# Minibinder design against a YCII-related domain protein

The target was a YCII-related domain-containing protein from Actinomycetes. Its site combined a helical face of nonpolar and charged side chains with a nearby acidic loop.

Target sequence: MEYVVFYATDPTTAARIPEIYPRHREYLDAFAAEGGLLGIGPFDDPASNGSMAVFSSRERAEQFIARDPFVLEGIAHPSDIREWDALNYR

Starting binder, 93 residues: SSPEEQLRVLEQLLAVAKELEQHPEVEPFVRALQETSREGVRRLRGPEGRATAFTLALAIDIARMIAGFFRPLEELARRLRELADRLERAAAS

Modelled complex:
Amino acid sequence: MEYVVFYATDPTTAARIPEIYPRHREYLDAFAAEGGLLGIGPFDDPASNGSMAVFSSRERAEQFIARDPFVLEGIAHPSDIREWDALNYR
Amino acid sequence: SSPEEQLRVLEQLLAVAKELEQHPEVEPFVRALQETSREGVRRLRGPEGRATAFTLALAIDIARMIAGFFRPLEELARRLRELADRLERAAAS
Repeated sequence: MEYVVFYATDPTTAARIPEIYPRHREYLDAFAAEGGLLGIGPFDDPASNGSMAVFSSRERAEQFIARDPFVLEGIAHPSDIREWDALNYR
Repeated sequence: SSPEEQLRVLEQLLAVAKELEQHPEVEPFVRALQETSREGVRRLRGPEGRATAFTLALAIDIARMIAGFFRPLEELARRLRELADRLERAAAS
């Protein structure tokens, strides 16, 4: 079972993405080093389609959202955590 | 070599950023690309002889952001995606 969060890009703060991104990337790398972040990234046309992240547990998803600089600075707005019971063909 | 390819790509990213300066809608992203790429070049040419993994990751990610957020810049977006892919390969080797 994977846990998925979708993020909407905030059009009023998007110009600040490059300012905040180093903190966000550092946070991603540190969080991922502790395990439980399976993937994260933007969709094509992120202004319209946003981004998503995939976690191995609900708890890790909750912890991630709580301190993500993009959430704290109002850059990205998380959805509810969705359960995704995917087949894996890799 | 990997450091020599990293330097070549970062210099090409700076050349693309220069062309992007004529597009004010991308200004904050272009500034960040320039700052990050210049830091990478400085480290590669300086006594360290290498850029940090974090600096290379930022340059890759910012180049891809410009390409994704500003699609009407089609040829420049394609160029940025190609350069980001090259830098990622050079950073991994």

All structures and binding outcomes here were computed predictions, with no measurements behind them.

Initially, binder Phe29 on helix 2 lay against target Ile17 and Pro18. Binder helix 3 ran from target Glu26 past Tyr21 to Pro46, presenting Phe54, Leu58, Asp61, Met65 and Phe69. Each step mutated the best binder so far, called the reference, and was judged against it.

Step 1. F29V+F54L+F69M replaced the rings touching, respectively, target Ile17 and Pro18; Pro22, Arg25 and Glu26; and Thr9, Ile17, Pro46 and Ala47. Predicted binding fell sharply, and the reference stayed. No reliable pose emerged. Aromatic packing probably mattered, though no single ring could be blamed.

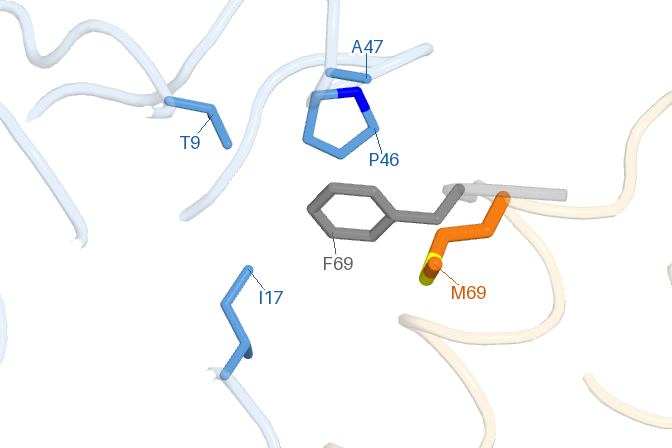
F69M overlaid on the earlier pose, with the old side chain gray, the new one orange, and target Thr9, Ile17, Pro46 and Ala47 blue. These views use one predicted model apiece and draw its polar contacts as dashes; the text goes by what most predictions agree on, which may be fewer bonds.

Step 2. A59V+I62Y+E74R changed three residues lacking stable target contacts. It was predicted to enhance affinity and became the reference. Only Tyr62 gained contacts, packing against target Pro18 and Tyr21 and hydrogen-bonding to the Pro18 backbone. Its longer reach and hydroxyl made it the likeliest contributor, though it was not tested alone.

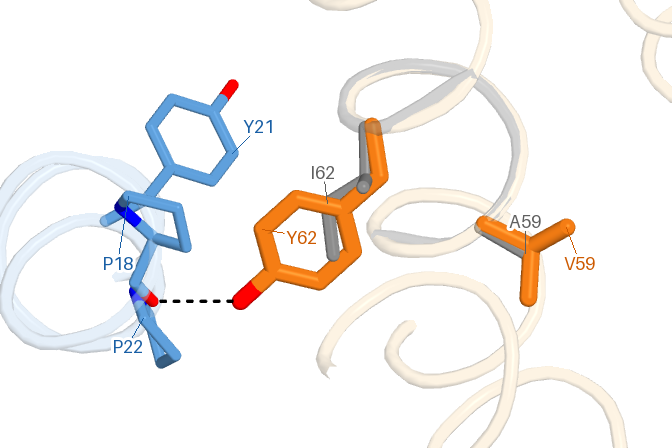
I62Y and A59V with target Pro18, Tyr21 and Pro22.

Step 3. F54Y+G68R+R71P altered the ring on target Pro22, Arg25 and Glu26, a glycine sharing a backbone hydrogen bond with target Asp45, and an arginine salt-bridged to target Asp44. The modelled binder held on more loosely and was dropped. Arg68 bridged to target Asp44, but Pro71 made no lasting contact and Tyr54 touched only target Glu26. Lost packing may have outweighed the gains.

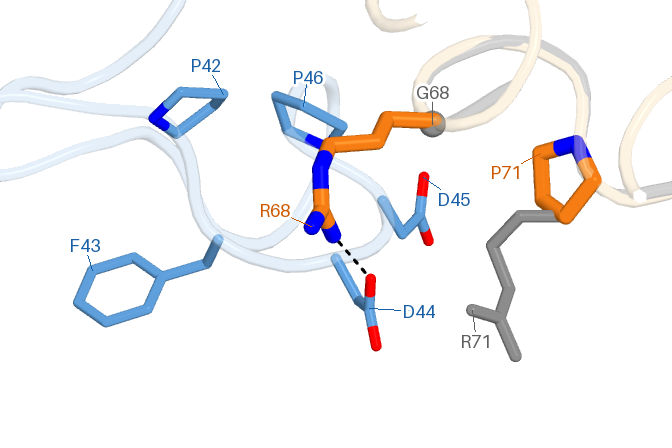
G68R and R71P with target Pro42 through Pro46.

Step 4. Q22R+R31V+G68R paired two mutations away from the interface with replacement of the glycine bonded to target Asp45. The computed effect on binding was an improvement, and all three were kept. Arg68 rested against target Pro46, without that backbone bond. Its long side chain may have added useful packing, although the other mutations could also have helped.

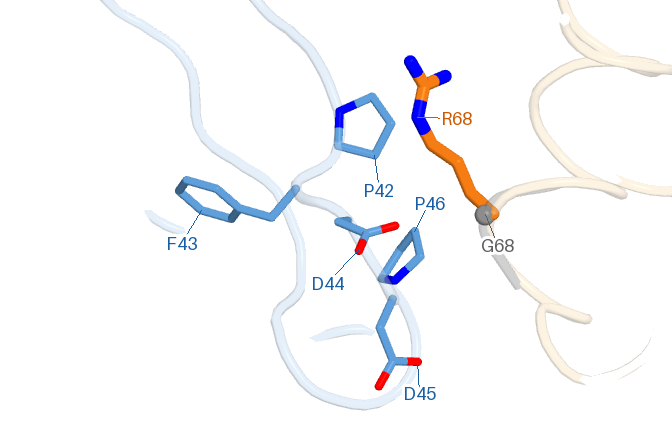
G68R with target Pro42 through Pro46.

Step 5. P28A+F54M+Y62F changed a proline grazing target Ala15 and Pro18, the ring over target Pro22, and the tyrosine bonded to target Pro18. It greatly reduced predicted binding and was discarded. Phe62 still packed but lacked the hydrogen-bonding hydroxyl, while Met54 lost target Pro22. Either loss could have been responsible.

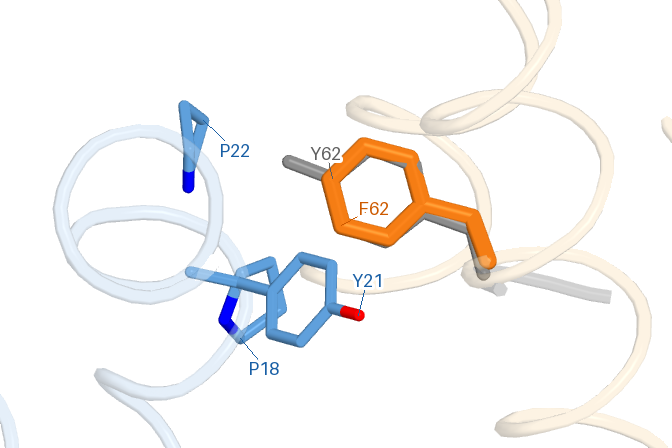
Y62F with target Pro18, Tyr21 and Pro22.

Step 6. R8P+V26A changed positions in helices 1 and 2 with no persistent target contact. The model suggested enhanced recognition, and both were carried forward. Neither new residue engaged the target, so contacts did not explain the gain; proline ordinarily destabilizes a helix.

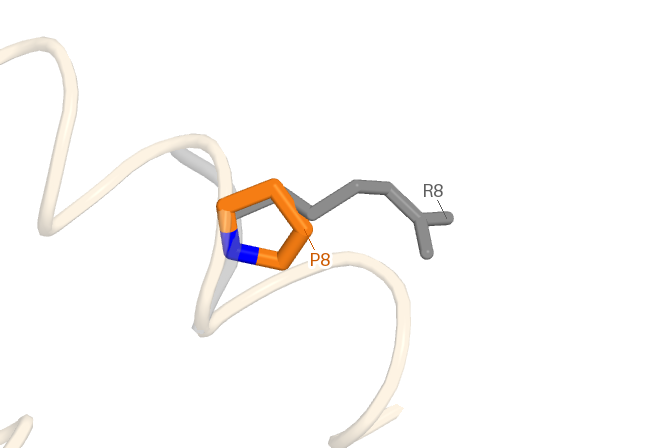
R8P, with no target residue close enough to draw.

Step 7. F54H+Y62Q+M65V replaced residues that together covered the target helix from Ile17 to Glu26. The predicted change in binding was a large decrease, and the reference stood. The binder shifted: His54 disengaged, Gln62 lacked the bond to target Pro18, and Val65 lost target Ile17. Smaller or more polar side chains apparently fitted this face poorly, despite new contacts elsewhere.

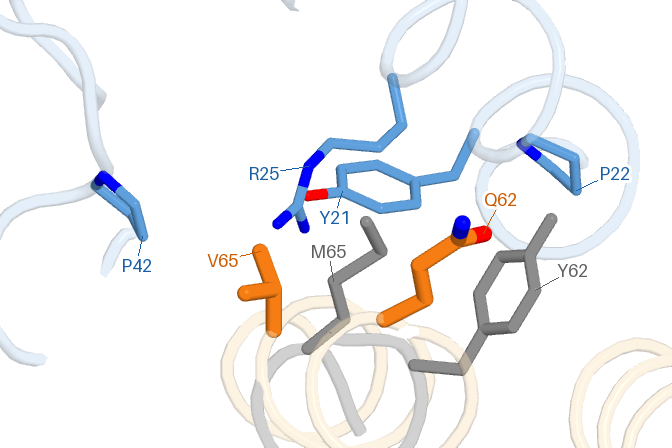
Y62Q and M65V with target Tyr21, Pro22, Arg25 and Pro42, the old binder overlaid on the new pose.

Step 8. K18R+P72E altered a helix 1 residue and a loop residue, neither in steady contact with the target. It was predicted to reduce affinity greatly and was rejected. The complex could not be modelled confidently, leaving no contacts to explain the loss.

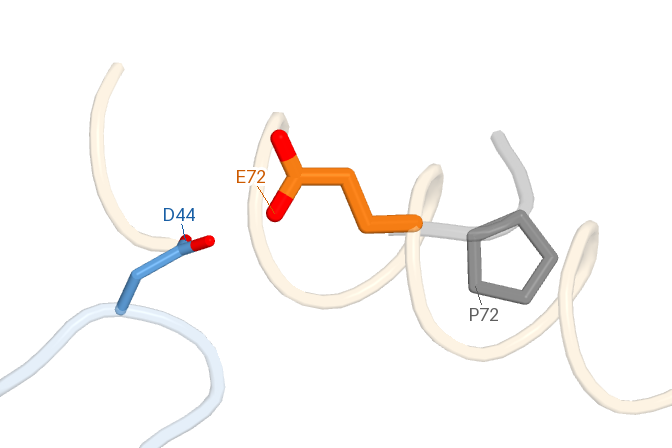
P72E overlaid on the earlier pose, with target Asp44.

Step 9. F54I+R68S+F69I replaced the ring on target Pro22, the arginine on target Pro46, and the ring between target Ile17 and Pro46. The modelled hold loosened, and the variant was dropped. Ile54 retained only target Glu26, Ser68 merely brushed the target, and Ile69 lost contact. Branched isoleucine probably could not reproduce phenylalanine's reach and flat surface.

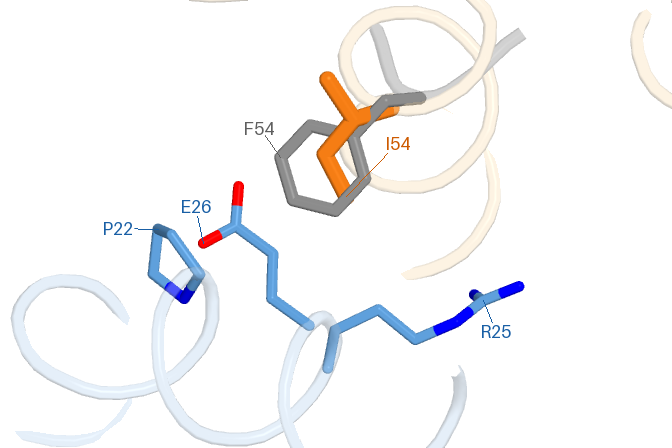
F54I with target Pro22, Arg25 and Glu26.

Step 10. F54I+D61V+M65I changed the ring on target Pro22, the methionine on target Ile17 and Tyr21, and the aspartate that hydrogen-bonded to target Tyr21 and salt-bridged to Arg25. The computed effect was a large reduction in binding, so none was kept. No dependable pose remained. Valine's inability to make those polar bonds was one plausible cause.

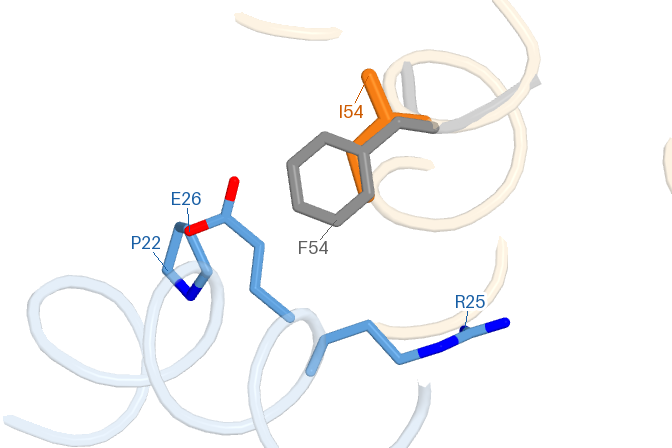
F54I overlaid on the earlier pose, with target Pro22, Arg25 and Glu26.

Step 11. R43Q+F54H+R68G changed a noncontacting arginine and the residues lying on target Pro22 and Pro46. It reduced predicted binding and was set aside. His54 made no stable contact, and Gly68 only skimmed target Asp44, Asp45 and Pro46. Packing at both ends of helix 3 probably suffered.

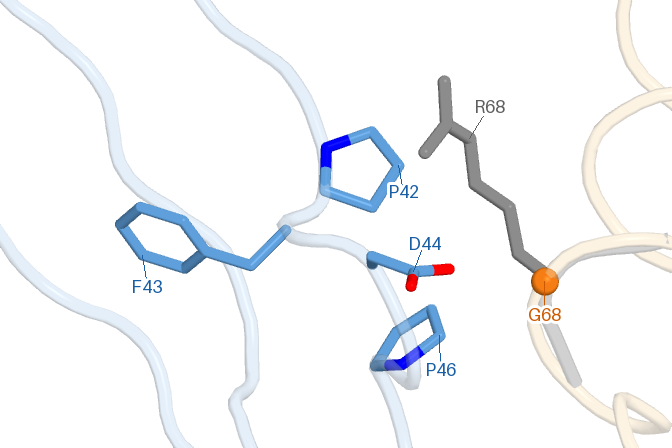
R68G with target Pro42, Phe43, Asp44 and Pro46.

Step 12. F54H+L58A+M65L altered three residues packed around target Ile17, Tyr21 and Pro22. The model suggested severely hindered recognition, and the reference stayed. His54 and Ala58 lost contact, while Leu65 kept target Tyr21 but not Ile17. Poorer coverage of this nonpolar strip was the likely cause.

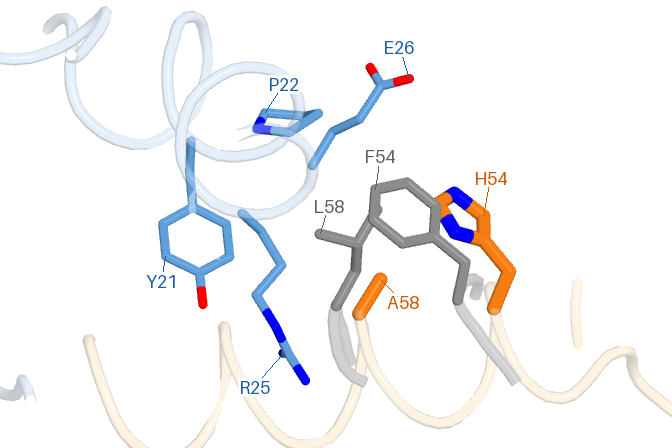
F54H and L58A with target Tyr21, Pro22, Arg25 and Glu26.

Step 13. Q12E+P72E+E82R changed the charge at three positions without stable target contacts. Predicted binding increased, and this became the reference. The new residues also stayed off the target, leaving the gain unexplained by their contacts. P72E had also appeared in step 8, so it was evidently tolerated in some combinations.

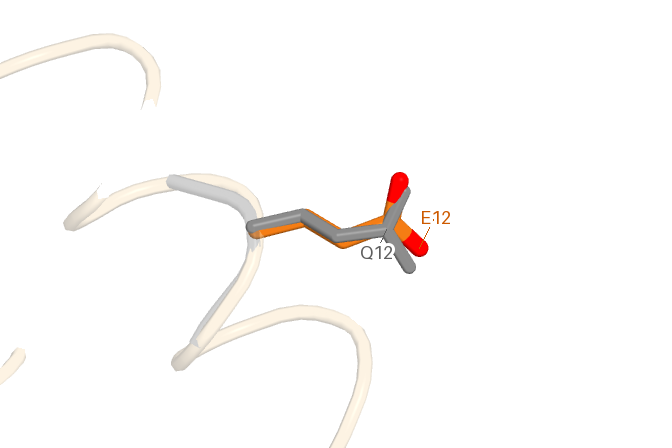
Q12E, with no target residue close enough to draw.

Step 14. R68G+F69M replaced the arginine on target Pro46 and the ring among target Thr9, Ile17, Pro46 and Ala47. It was predicted to reduce affinity sharply and was discarded. Gly68 only grazed target Asp45, and Met69 found no steady contact. As in step 9, this patch seemed to need more than a nonpolar side chain at 69, although Arg68 was removed both times.

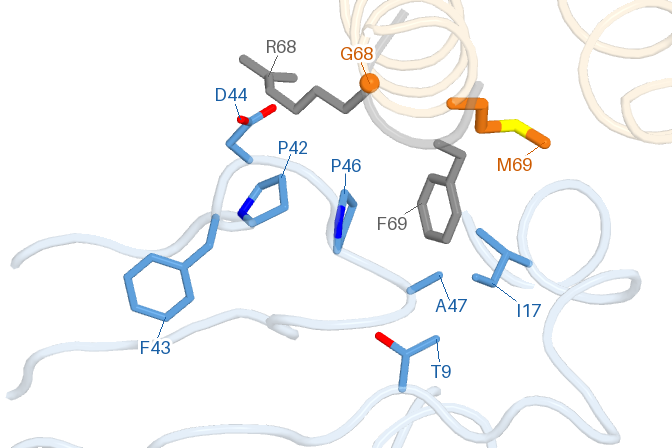
R68G and F69M with target residues including Thr9, Ile17, Pro46 and Ala47.

Step 15. A57K+M65Q+R81Q changed an alanine just touching target Arg25, the methionine on target Ile17 and Tyr21, and a helix 4 arginine by then paired with target Asp44. The binder was predicted to hold far more loosely and was dropped. Without a reliable pose, possible causes included lysine repelling target Arg25, a polar amide on nonpolar surface, and the lost salt bridge.

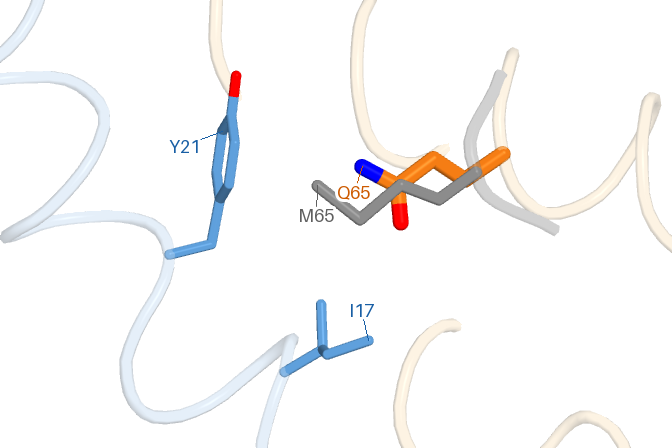
M65Q overlaid on the earlier pose, with target Ile17 and Tyr21.

Step 16. P28I+D61L+R68W replaced the proline on target Ala15, the aspartate bonded to target Tyr21 and Arg25, and the arginine on target Pro46. The computed effect was a large reduction in binding, and the reference stood. The binder could not be placed with confidence. As in step 10, losing Asp61's polar bonds was a suspect, though tryptophan's bulk might also have interfered.

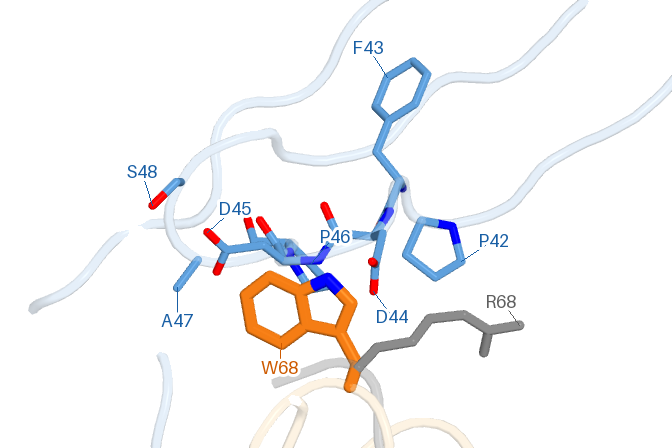
R68W overlaid on the earlier pose, with target Pro42 through Ser48.

Step 17. F29Y+Y62Q+R81A altered both rings on target Pro18 and the arginine paired with target Asp44. It greatly reduced predicted binding and was rejected. Tyr29 kept its packing and added a hydrogen bond to the target Ala14 backbone, but Gln62 and Ala81 disengaged, and binder Met65 lost target Ile17. The added bond apparently could not offset these losses.

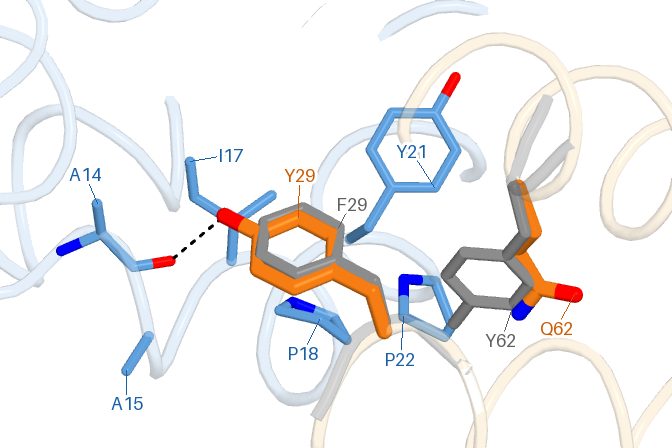
F29Y and Y62Q with target Ala14, Ala15, Ile17, Pro18, Tyr21 and Pro22.

Step 18. E4A+A53K+R71P changed two noncontacting residues and the loop arginine salt-bridged to target Asp44 and Asp45. The model suggested essentially unchanged recognition, and the reference was retained. Pro71 lost both bridges, which therefore seemed dispensable here, perhaps because binder Arg81 also paired with target Asp44.

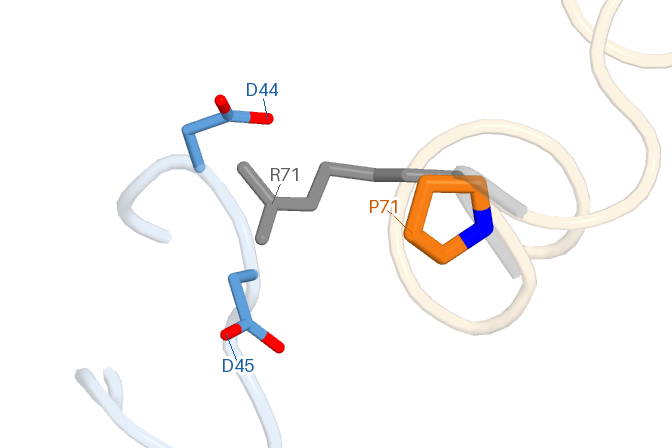
R71P with target Asp44 and Asp45.

The best design came from step 13 and was predicted to bind far better than the start. It carried R8P+Q12E+Q22R+V26A+R31V+A59V+I62Y+G68R+P72E+E74R+E82R, and its interface was modelled confidently.

Final sequence: SSPEEQLPVLEELLAVAKELERHPEAEPFVVALQETSREGVRRLRGPEGRATAFTLALVIDYARMIARFFRELRELARRLRRLADRLERAAAS

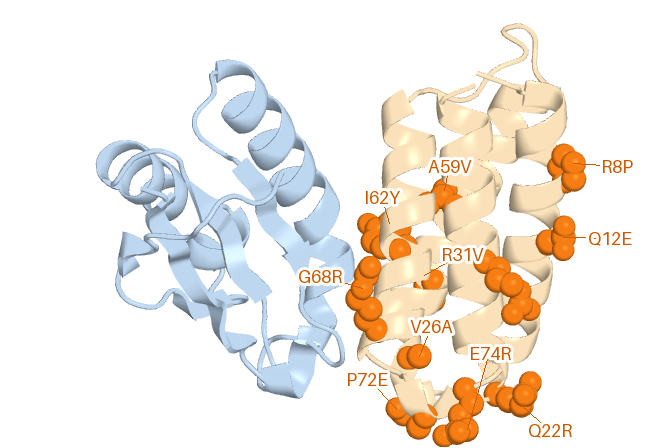
The final complex, with the target pale blue, the binder pale orange, and side chains differing from the start as orange spheres.

For this target, the predictions favored broad nonpolar coverage of the helical face: binder Phe29 on target Ile17 and Pro18, Phe54 and Leu58 around target Pro22, and Met65 across target Ile17 and Tyr21. They also favored polar anchors within that surface, with Asp61 pairing with target Tyr21 and Arg25, and Tyr62 offering both a ring and a hydroxyl to target Pro18. Near the acidic loop, they preferred Phe69 between target Ile17 and Pro46, and Arg68 on that proline. Binder Arg71 and Arg81 complemented the target's aspartates, though Arg71 appeared replaceable.

Because mutations came in groups, these preferences remained inferences, and some gains arose away from the interface. The predictions went against variants that replaced Phe54 or Phe69, shortened Leu58 or Arg68, exchanged Met65 for a branched or polar residue, made Asp61 nonpolar, or removed the hydroxyl or ring of Tyr62.